Tuning a minibinder against a RelE/ParE family toxin

The starting design is an 80-residue minibinder that lays two helices against a type II toxin-antitoxin system RelE/ParE family toxin from Catalinimonas. All structures and binding outcomes here come from prediction, not measurement.

Target: MKVEIKATPTFQKELKKLAKKYPSMKEDYRGLLSFLTKNPTPKEYSIGAGLYKIRLKISSLGKGKSGGDRVITAVETEVSEESVKIYLARIYEKSEKEDLTPKEYAVIKKMYLKGKD

Starting binder: QSEYEFSEEGRFQLLILIGEAIMDDNITEEQLEGLDRIQEALANPEDVLTVEQWTEILQAMKEGDVNKAIELFDKYIAEN

Here is the predicted structure of the unmutated complex.
């Protein structure tokens, strides 16, 4: 199965902001991409409608899992099962934002998952 | 040797280098938009540019020359 990953403009700006704060973000992001290539639709992180909320550890935060990042993905699967396209829609610190609002989720679905109900 | 073979590994490496460039303190909005265009093309790289052209773009990114990578990409797209 071919896995296509696209970091959206919003995700890019959010990633840059986090990288200014956390020196490990280069390595953490590499880990995220490797994970998604192997596991593009991780059931444990599914929030329905082709959306996923992935926990991303920030290695430079030190021990434990307090804080850390959340990554919101929107996944479009080809009918042929030959490929999936993953939009990296958002990345944020849990300590600064608990979750996206329903309106924010609706925008992501409209922009990247057109043709879905 | 990887520099001569733009493959799934090369595609993955380019995605990593783009992510690293996005995290650079000095990255500009113009550069972010250029990298976004390259990322979009990486969905179907064989449909957009040749292996040789992608290898040049990858090499520019390996050298940290984001502007060169974007310039090459935009030039080659315009030539199609």
């Amino acid at each position: 199965m071919k896995v296509e990953i696209k970091a959206t403009p919003t995700f890019q700006k959010e990633l840059k902001k986090l990288a200014k704060k956390y020196p490990s973000m280069k390595e953490d992001y590499r880990g995220l991409l490797s994970f998604l290539t192997k596991n593009p639709t991780p059931k444990e992180y599914s929030i329905g409608a082709g959306l996923y909320k992935i926990r991303l550890k920030i290695s430079s935060l030190g021990k434990g899992k307090s804080g850390g990042d959340r990554v919101i993905t929107a996944v479009e699967t080809e009918v042929s099962e030959e490929s999936v396209k993953i939009y990296l829609a958002r990345i944020y610190e849990k300590s600064e934002k608990e979750d996206l609002t329903p309106k924010e989720y609706a925008v992501i679905k409209k922009m990247y998952l057109k043709g879905k109900d | 040797q990887s520099e001569y073979e733009f493959s799934e590994e090369g595609r993955f490496q380019l995605l990593i280098l783009i992510g690293e460039a996005i995290m650079d303190d000095n990255i500009t909005e113009e550069q972010l938009e250029g990298l976004d265009r390259i990322q979009e093309a990486l969905a179907n790289p064989e449909d957009v540019l040749t292996v040789e052209q992608w290898t040049e773009i990858l090499q520019a990114m390996k050298e940290g020359d984001v502007n060169k990578a974007i310039e090459l990409f935009d030039k080659y797209i315009a030539e199609n």

On the binder's first helix, F12 rests on target L33 and S34, I16 lies against target R30, and E20 pairs with target K26. Binder M23 nestles among target L15, A19, M25, K26 and Y29. On the second helix, D36 and E40 form salt bridges with target K6. Each step makes replacements in the parent sequence, the binder's best version so far, and is judged against it.

Step 1. Would Q39E be predicted to help or hurt the interaction with the target?

Result: Neither, really. The glutamate keeps the glutamine's hydrogen bond to the backbone of target A7, and adds a salt bridge to target K6 and a hydrogen bond to target Q12. Binder E40 stops packing against K6, which may offset these gains. The parent stays.

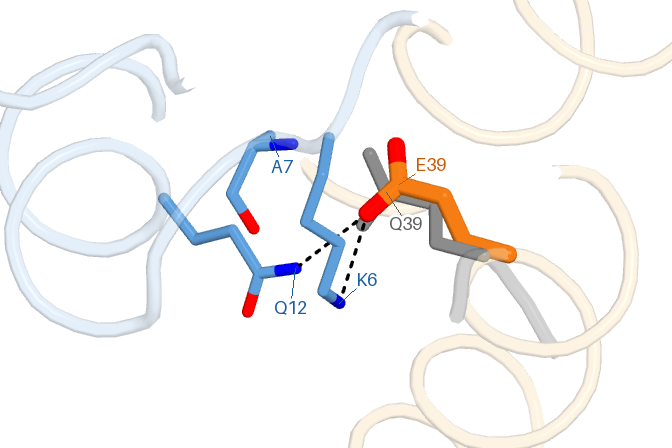
Q39E beside target K6, A7 and Q12, with the old side chain gray, the new one orange and target residues blue. These views use one predicted model apiece and draw its polar contacts as dashes; the text goes by what most predictions agree on, which may be fewer bonds.

Step 2. Does E29D/D36P hurt or help the binder's predicted binding?

Result: It hurts badly, and the pair is dropped. Binder E29 only grazed target K13, whereas D36 paired with target K6. Proline removes that charge and tends to break helices, making it the likelier culprit, but no reliable bound structure emerges to show this.

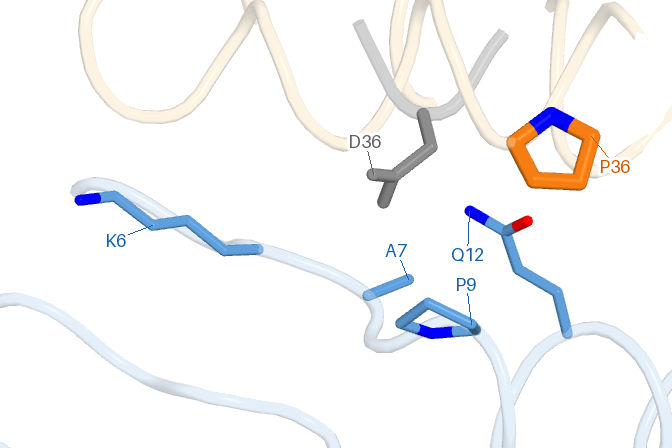
D36P with target K6, A7, P9 and Q12.

Step 3. True or false: does I27T strengthen predicted binding?

Result: True, it improves, and T27 enters the parent sequence. This loop residue keeps its backbone hydrogen bond to target K16 but no longer packs against it. A smaller, polar side chain may simply suit a loop beside a charged lysine.

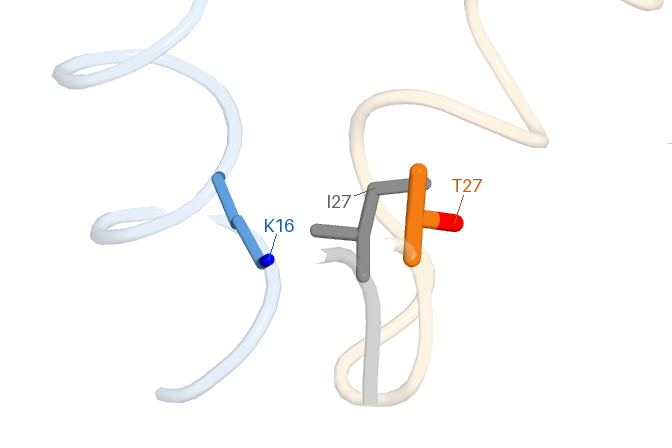
I27T next to target K16.

Step 4. Would D24E help or hurt the modelled interaction?

Result: Neither, so the parent is unchanged. The loop aspartate hardly met target K16, while the longer glutamate reaches target K26 for a salt bridge. Binder R11 also ends up near the like charge of target K2, possibly cancelling the benefit.

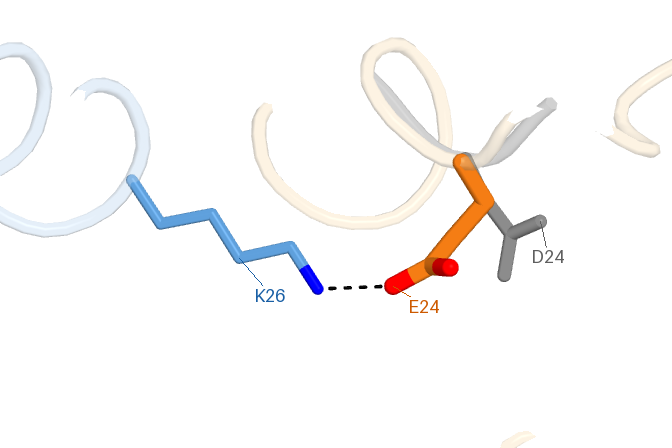
D24E and target K26.

Step 5. Is I16V/Q39E expected to hurt or help binding?

Result: It helps, and both replacements are kept. V16 still lies against target R30, and binder F12 now reaches R30 too. E39 adds a salt bridge to target K6, while binder T27 loses its hydrogen bond to target K16. Q39E alone was neutral in an earlier parent, which hints at valine or the combination, but valine is untested alone.

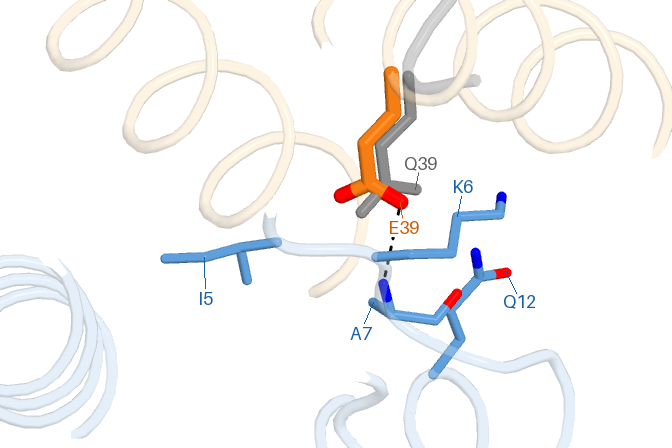
Q39E among target I5, K6, A7 and Q12.

Step 6. True or false: does V16Y strengthen computed binding?

Result: False; it gets weaker, and valine stays. Tyrosine also leans on target R30, and binder L15 even gains packing with target I5 and L33. The contacts do not explain the loss, though the ring may be too bulky here.

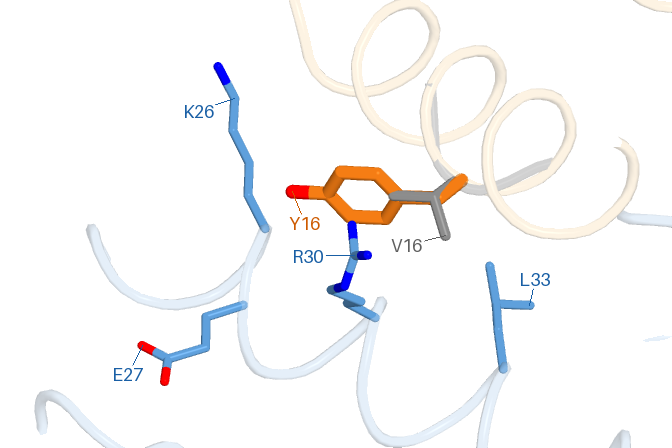
V16Y near target K26, E27, R30 and L33.

Step 7. Would V16I/E20L be predicted to help or hurt the interaction?

Result: It hurts greatly and is discarded. Positions 16 and 20 still meet target R30 and K26 respectively, but binder F12 loses touch with R30. Leucine also removes a negative charge beside these basic residues. Either replacement could contribute.

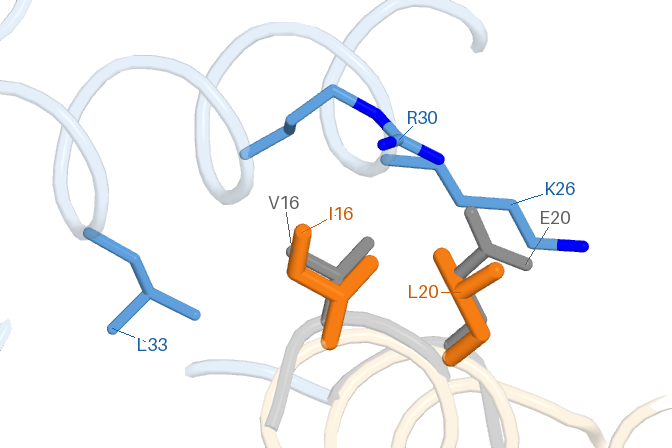
V16I/E20L with target K26, R30 and L33.

Step 8. Does L15I/E46R hurt or help modelled binding?

Result: It hurts, so the parent stands. Binder I15 packs against target L33, which the leucine only brushed. However, arginine in the loop at 46 gives up the glutamate's salt bridge to target K2. Binder R11 loses its hydrogen bond to the backbone of target V3 and sits near K2, while binder F12 leaves target R30. Charge reversal is a plausible cause, though not isolated.

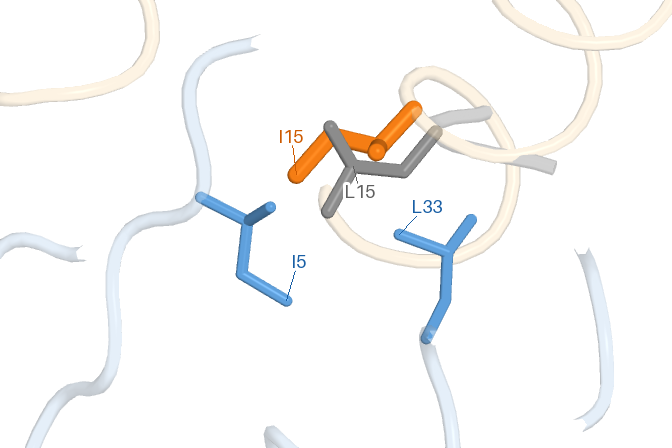
L15I facing target I5 and L33.

Step 9. True or false: is F12E/L15V predicted to strengthen binding?

Result: False; it becomes far weaker, and neither is kept. No dependable complex is predicted. Binder F12 covered target R30, L33 and S34, and L15 lightly touched target I5 and L33. Putting a charge on this largely nonpolar patch while shortening a neighbouring side chain probably undermines the packing.

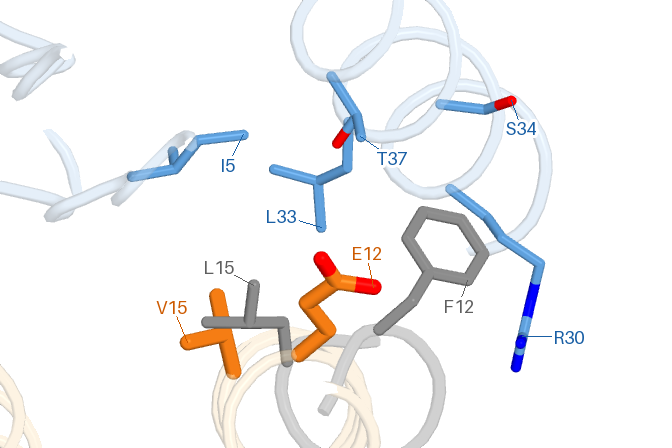
F12E/L15V with target I5, R30, L33, S34 and T37.

Step 10. Would E20P/M23K help or hurt the computed interaction?

Result: It hurts severely and is set aside. The binder's placement becomes uncertain, so the causes are inferred. Proline may distort the first helix where E20 met target K26. Lysine puts a positive charge where methionine filled the pocket around target L15, A19 and Y29.

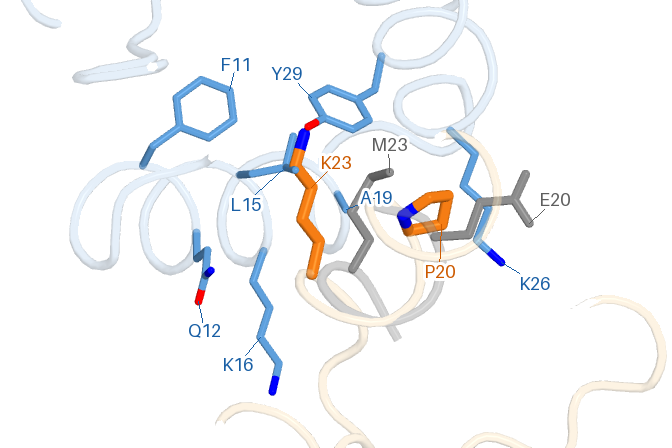
E20P/M23K laid onto the earlier design's pose, near target L15, K16, A19, K26 and Y29.

Step 11. Does N44Q hurt or help predicted binding?

Result: It helps, and Q44 is carried forward. The loop asparagine skimmed target E4, and glutamine only skims E4 and target K85, so the benefit may be indirect. Binder L15 settles against target I5 and L33, and binder T27 regains its hydrogen bond to target K16. Binder R11 and A43 lose contacts with the target's first strand.

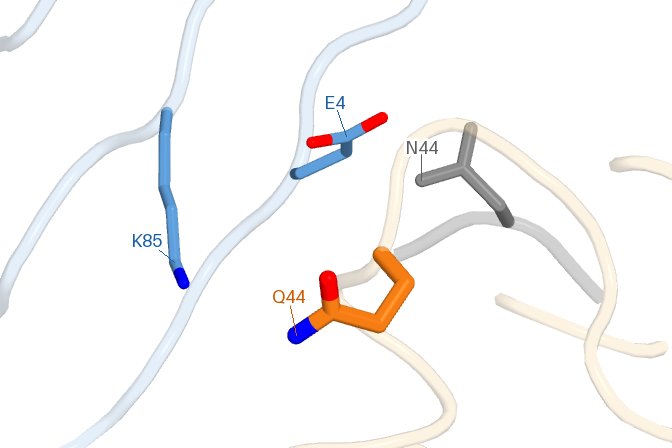
N44Q beside target E4 and K85.

Step 12. True or false: does L32M/A41G strengthen modelled binding?

Result: True, and both join the parent sequence. On the second helix, leucine scarcely reached target K16, whereas the flexible methionine packs against target Q12. Position 41 has no lasting target contact before or after. The new packing is a reasonable explanation, but the two effects cannot be separated.

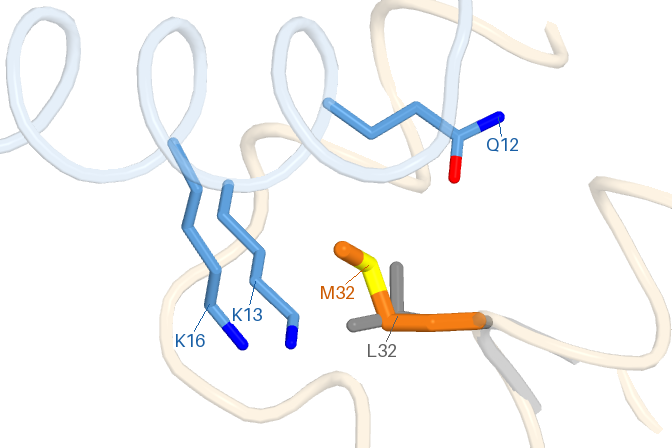
L32M near target Q12, K13 and K16.

Step 13. Would T27L/Q44S be expected to help or hurt the interaction?

Result: It hurts a great deal, and both are dropped. Leucine loses threonine's backbone hydrogen bond to target K16, while serine remains as peripheral as glutamine. Binder E39 loses its salt bridge to target K6, although binder E46 gains one to target K2. The outcome fits step 3 in disfavouring a larger hydrophobic residue at 27, but Q44S may share the blame.

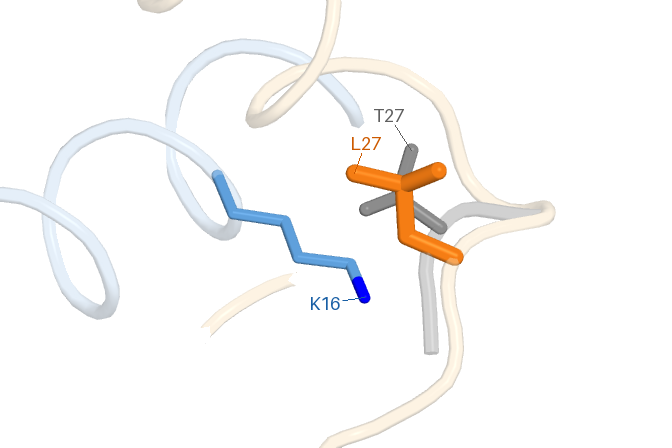
T27L next to target K16.

Step 14. Does E40F hurt or help computed binding?

Result: It hurts sharply, so E40 stays. Phenylalanine still packs against target K6 but cannot replace the glutamate's salt bridge to target K85. Between these lysines, charge appears to matter more than nonpolar surface.

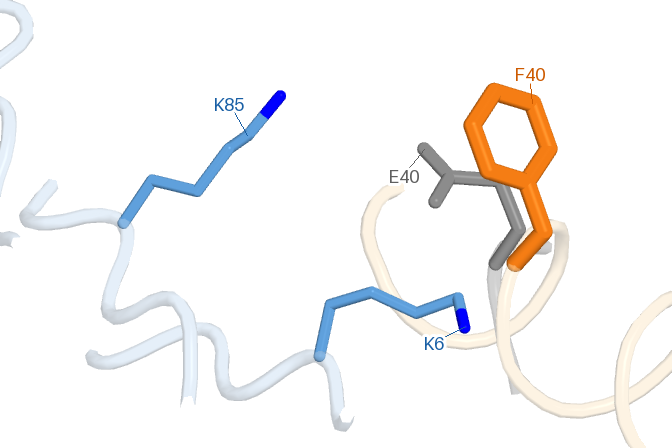
E40F with target K6 and K85.

Step 15. True or false: does F12L strengthen predicted binding?

Result: False; it weakens, and F12 is retained. Leucine holds on to target L33 but not S34, and binder E39 loses its salt bridge to target K6. The broad aromatic ring seems to cover this patch better.

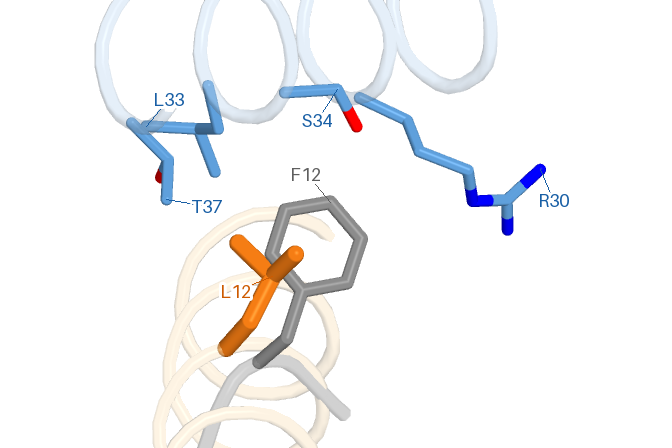
F12L against target R30, L33, S34 and T37.

Step 16. Would G19N help or hurt the modelled interaction?

Result: It hurts heavily, and glycine stays. On the first helix, glycine sat lightly by target L15 and Y29. Asparagine packs against Y29 and hydrogen bonds to it, yet binder E39 trades its salt bridge with target K6 for a hydrogen bond to target Q12. The added side chain may prop the two proteins apart.

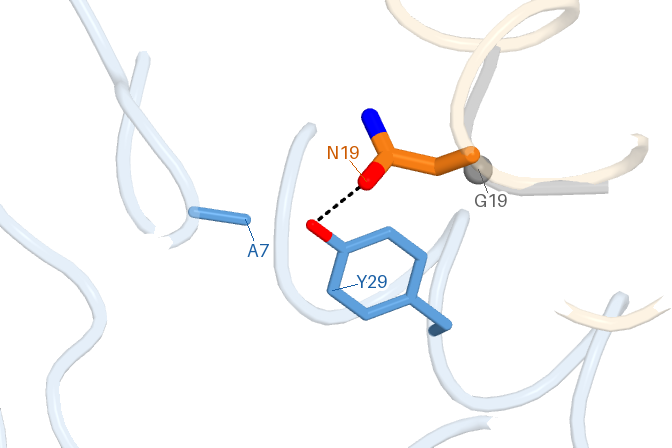
G19N near target A7 and Y29.

Step 17. Is E39W predicted to hurt or help binding?

Result: It hurts badly and is not kept. Tryptophan packs against target K6 and A7 and hydrogen bonds to the backbone of target I5, but the glutamate's salt bridge to K6 is gone. Binder E40 switches its salt bridge from target K85 to K6, and binder L15 comes off target I5 and L33. The large ring apparently shifts the whole interface.

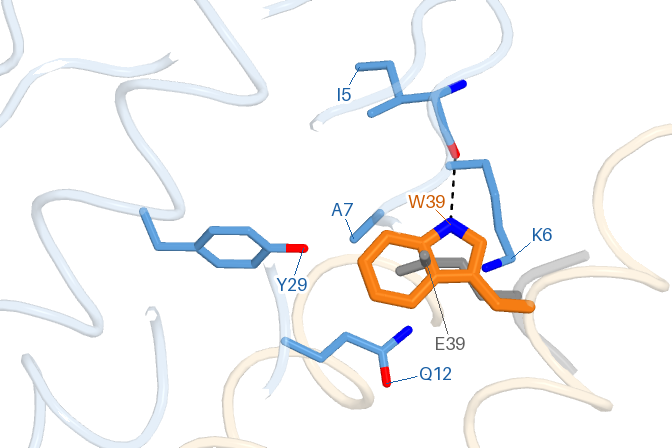
E39W among target I5, K6, A7, Q12 and Y29.

The best design comes from step 12 and carries I16V/I27T/L32M/Q39E/A41G/N44Q. It is predicted to bind far better than the start, with a confidently modelled interface.

Final binder: QSEYEFSEEGRFQLLVLIGEAIMDDNTTEEQMEGLDRIEEGLAQPEDVLTVEQWTEILQAMKEGDVNKAIELFDKYIAEN

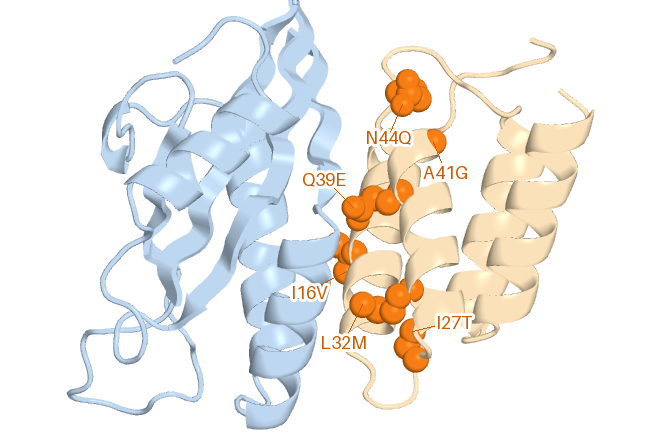
The final complex, with the target pale blue, the binder pale orange and side chains that differ from the start as orange spheres.

Against this target, the predictions favor a closely fitted first helix. That means aromatic F12 on target L33 and S34, leucine at 15 against target I5 and L33, and methionine at 23 in the pocket around target A19 and Y29. Compact valine suits position 16 beside target R30, and position 19 does better as glycine than asparagine.

Around this core, the predictions favor acids facing the target's lysines: binder E20 by K26, D25 by K20, D36 and E39 by K6, and E40 by K85. They also favor small, polar T27 and glutamine at 44 in the loops, and M32 against target Q12, though that came together with G41. They disfavor aromatics at 16, 39 or 40 and, judging from paired replacements, prolines in the interface helices and charges at 12 or 23. An extra contact is not enough by itself, since several variants gain one and still fare worse in prediction.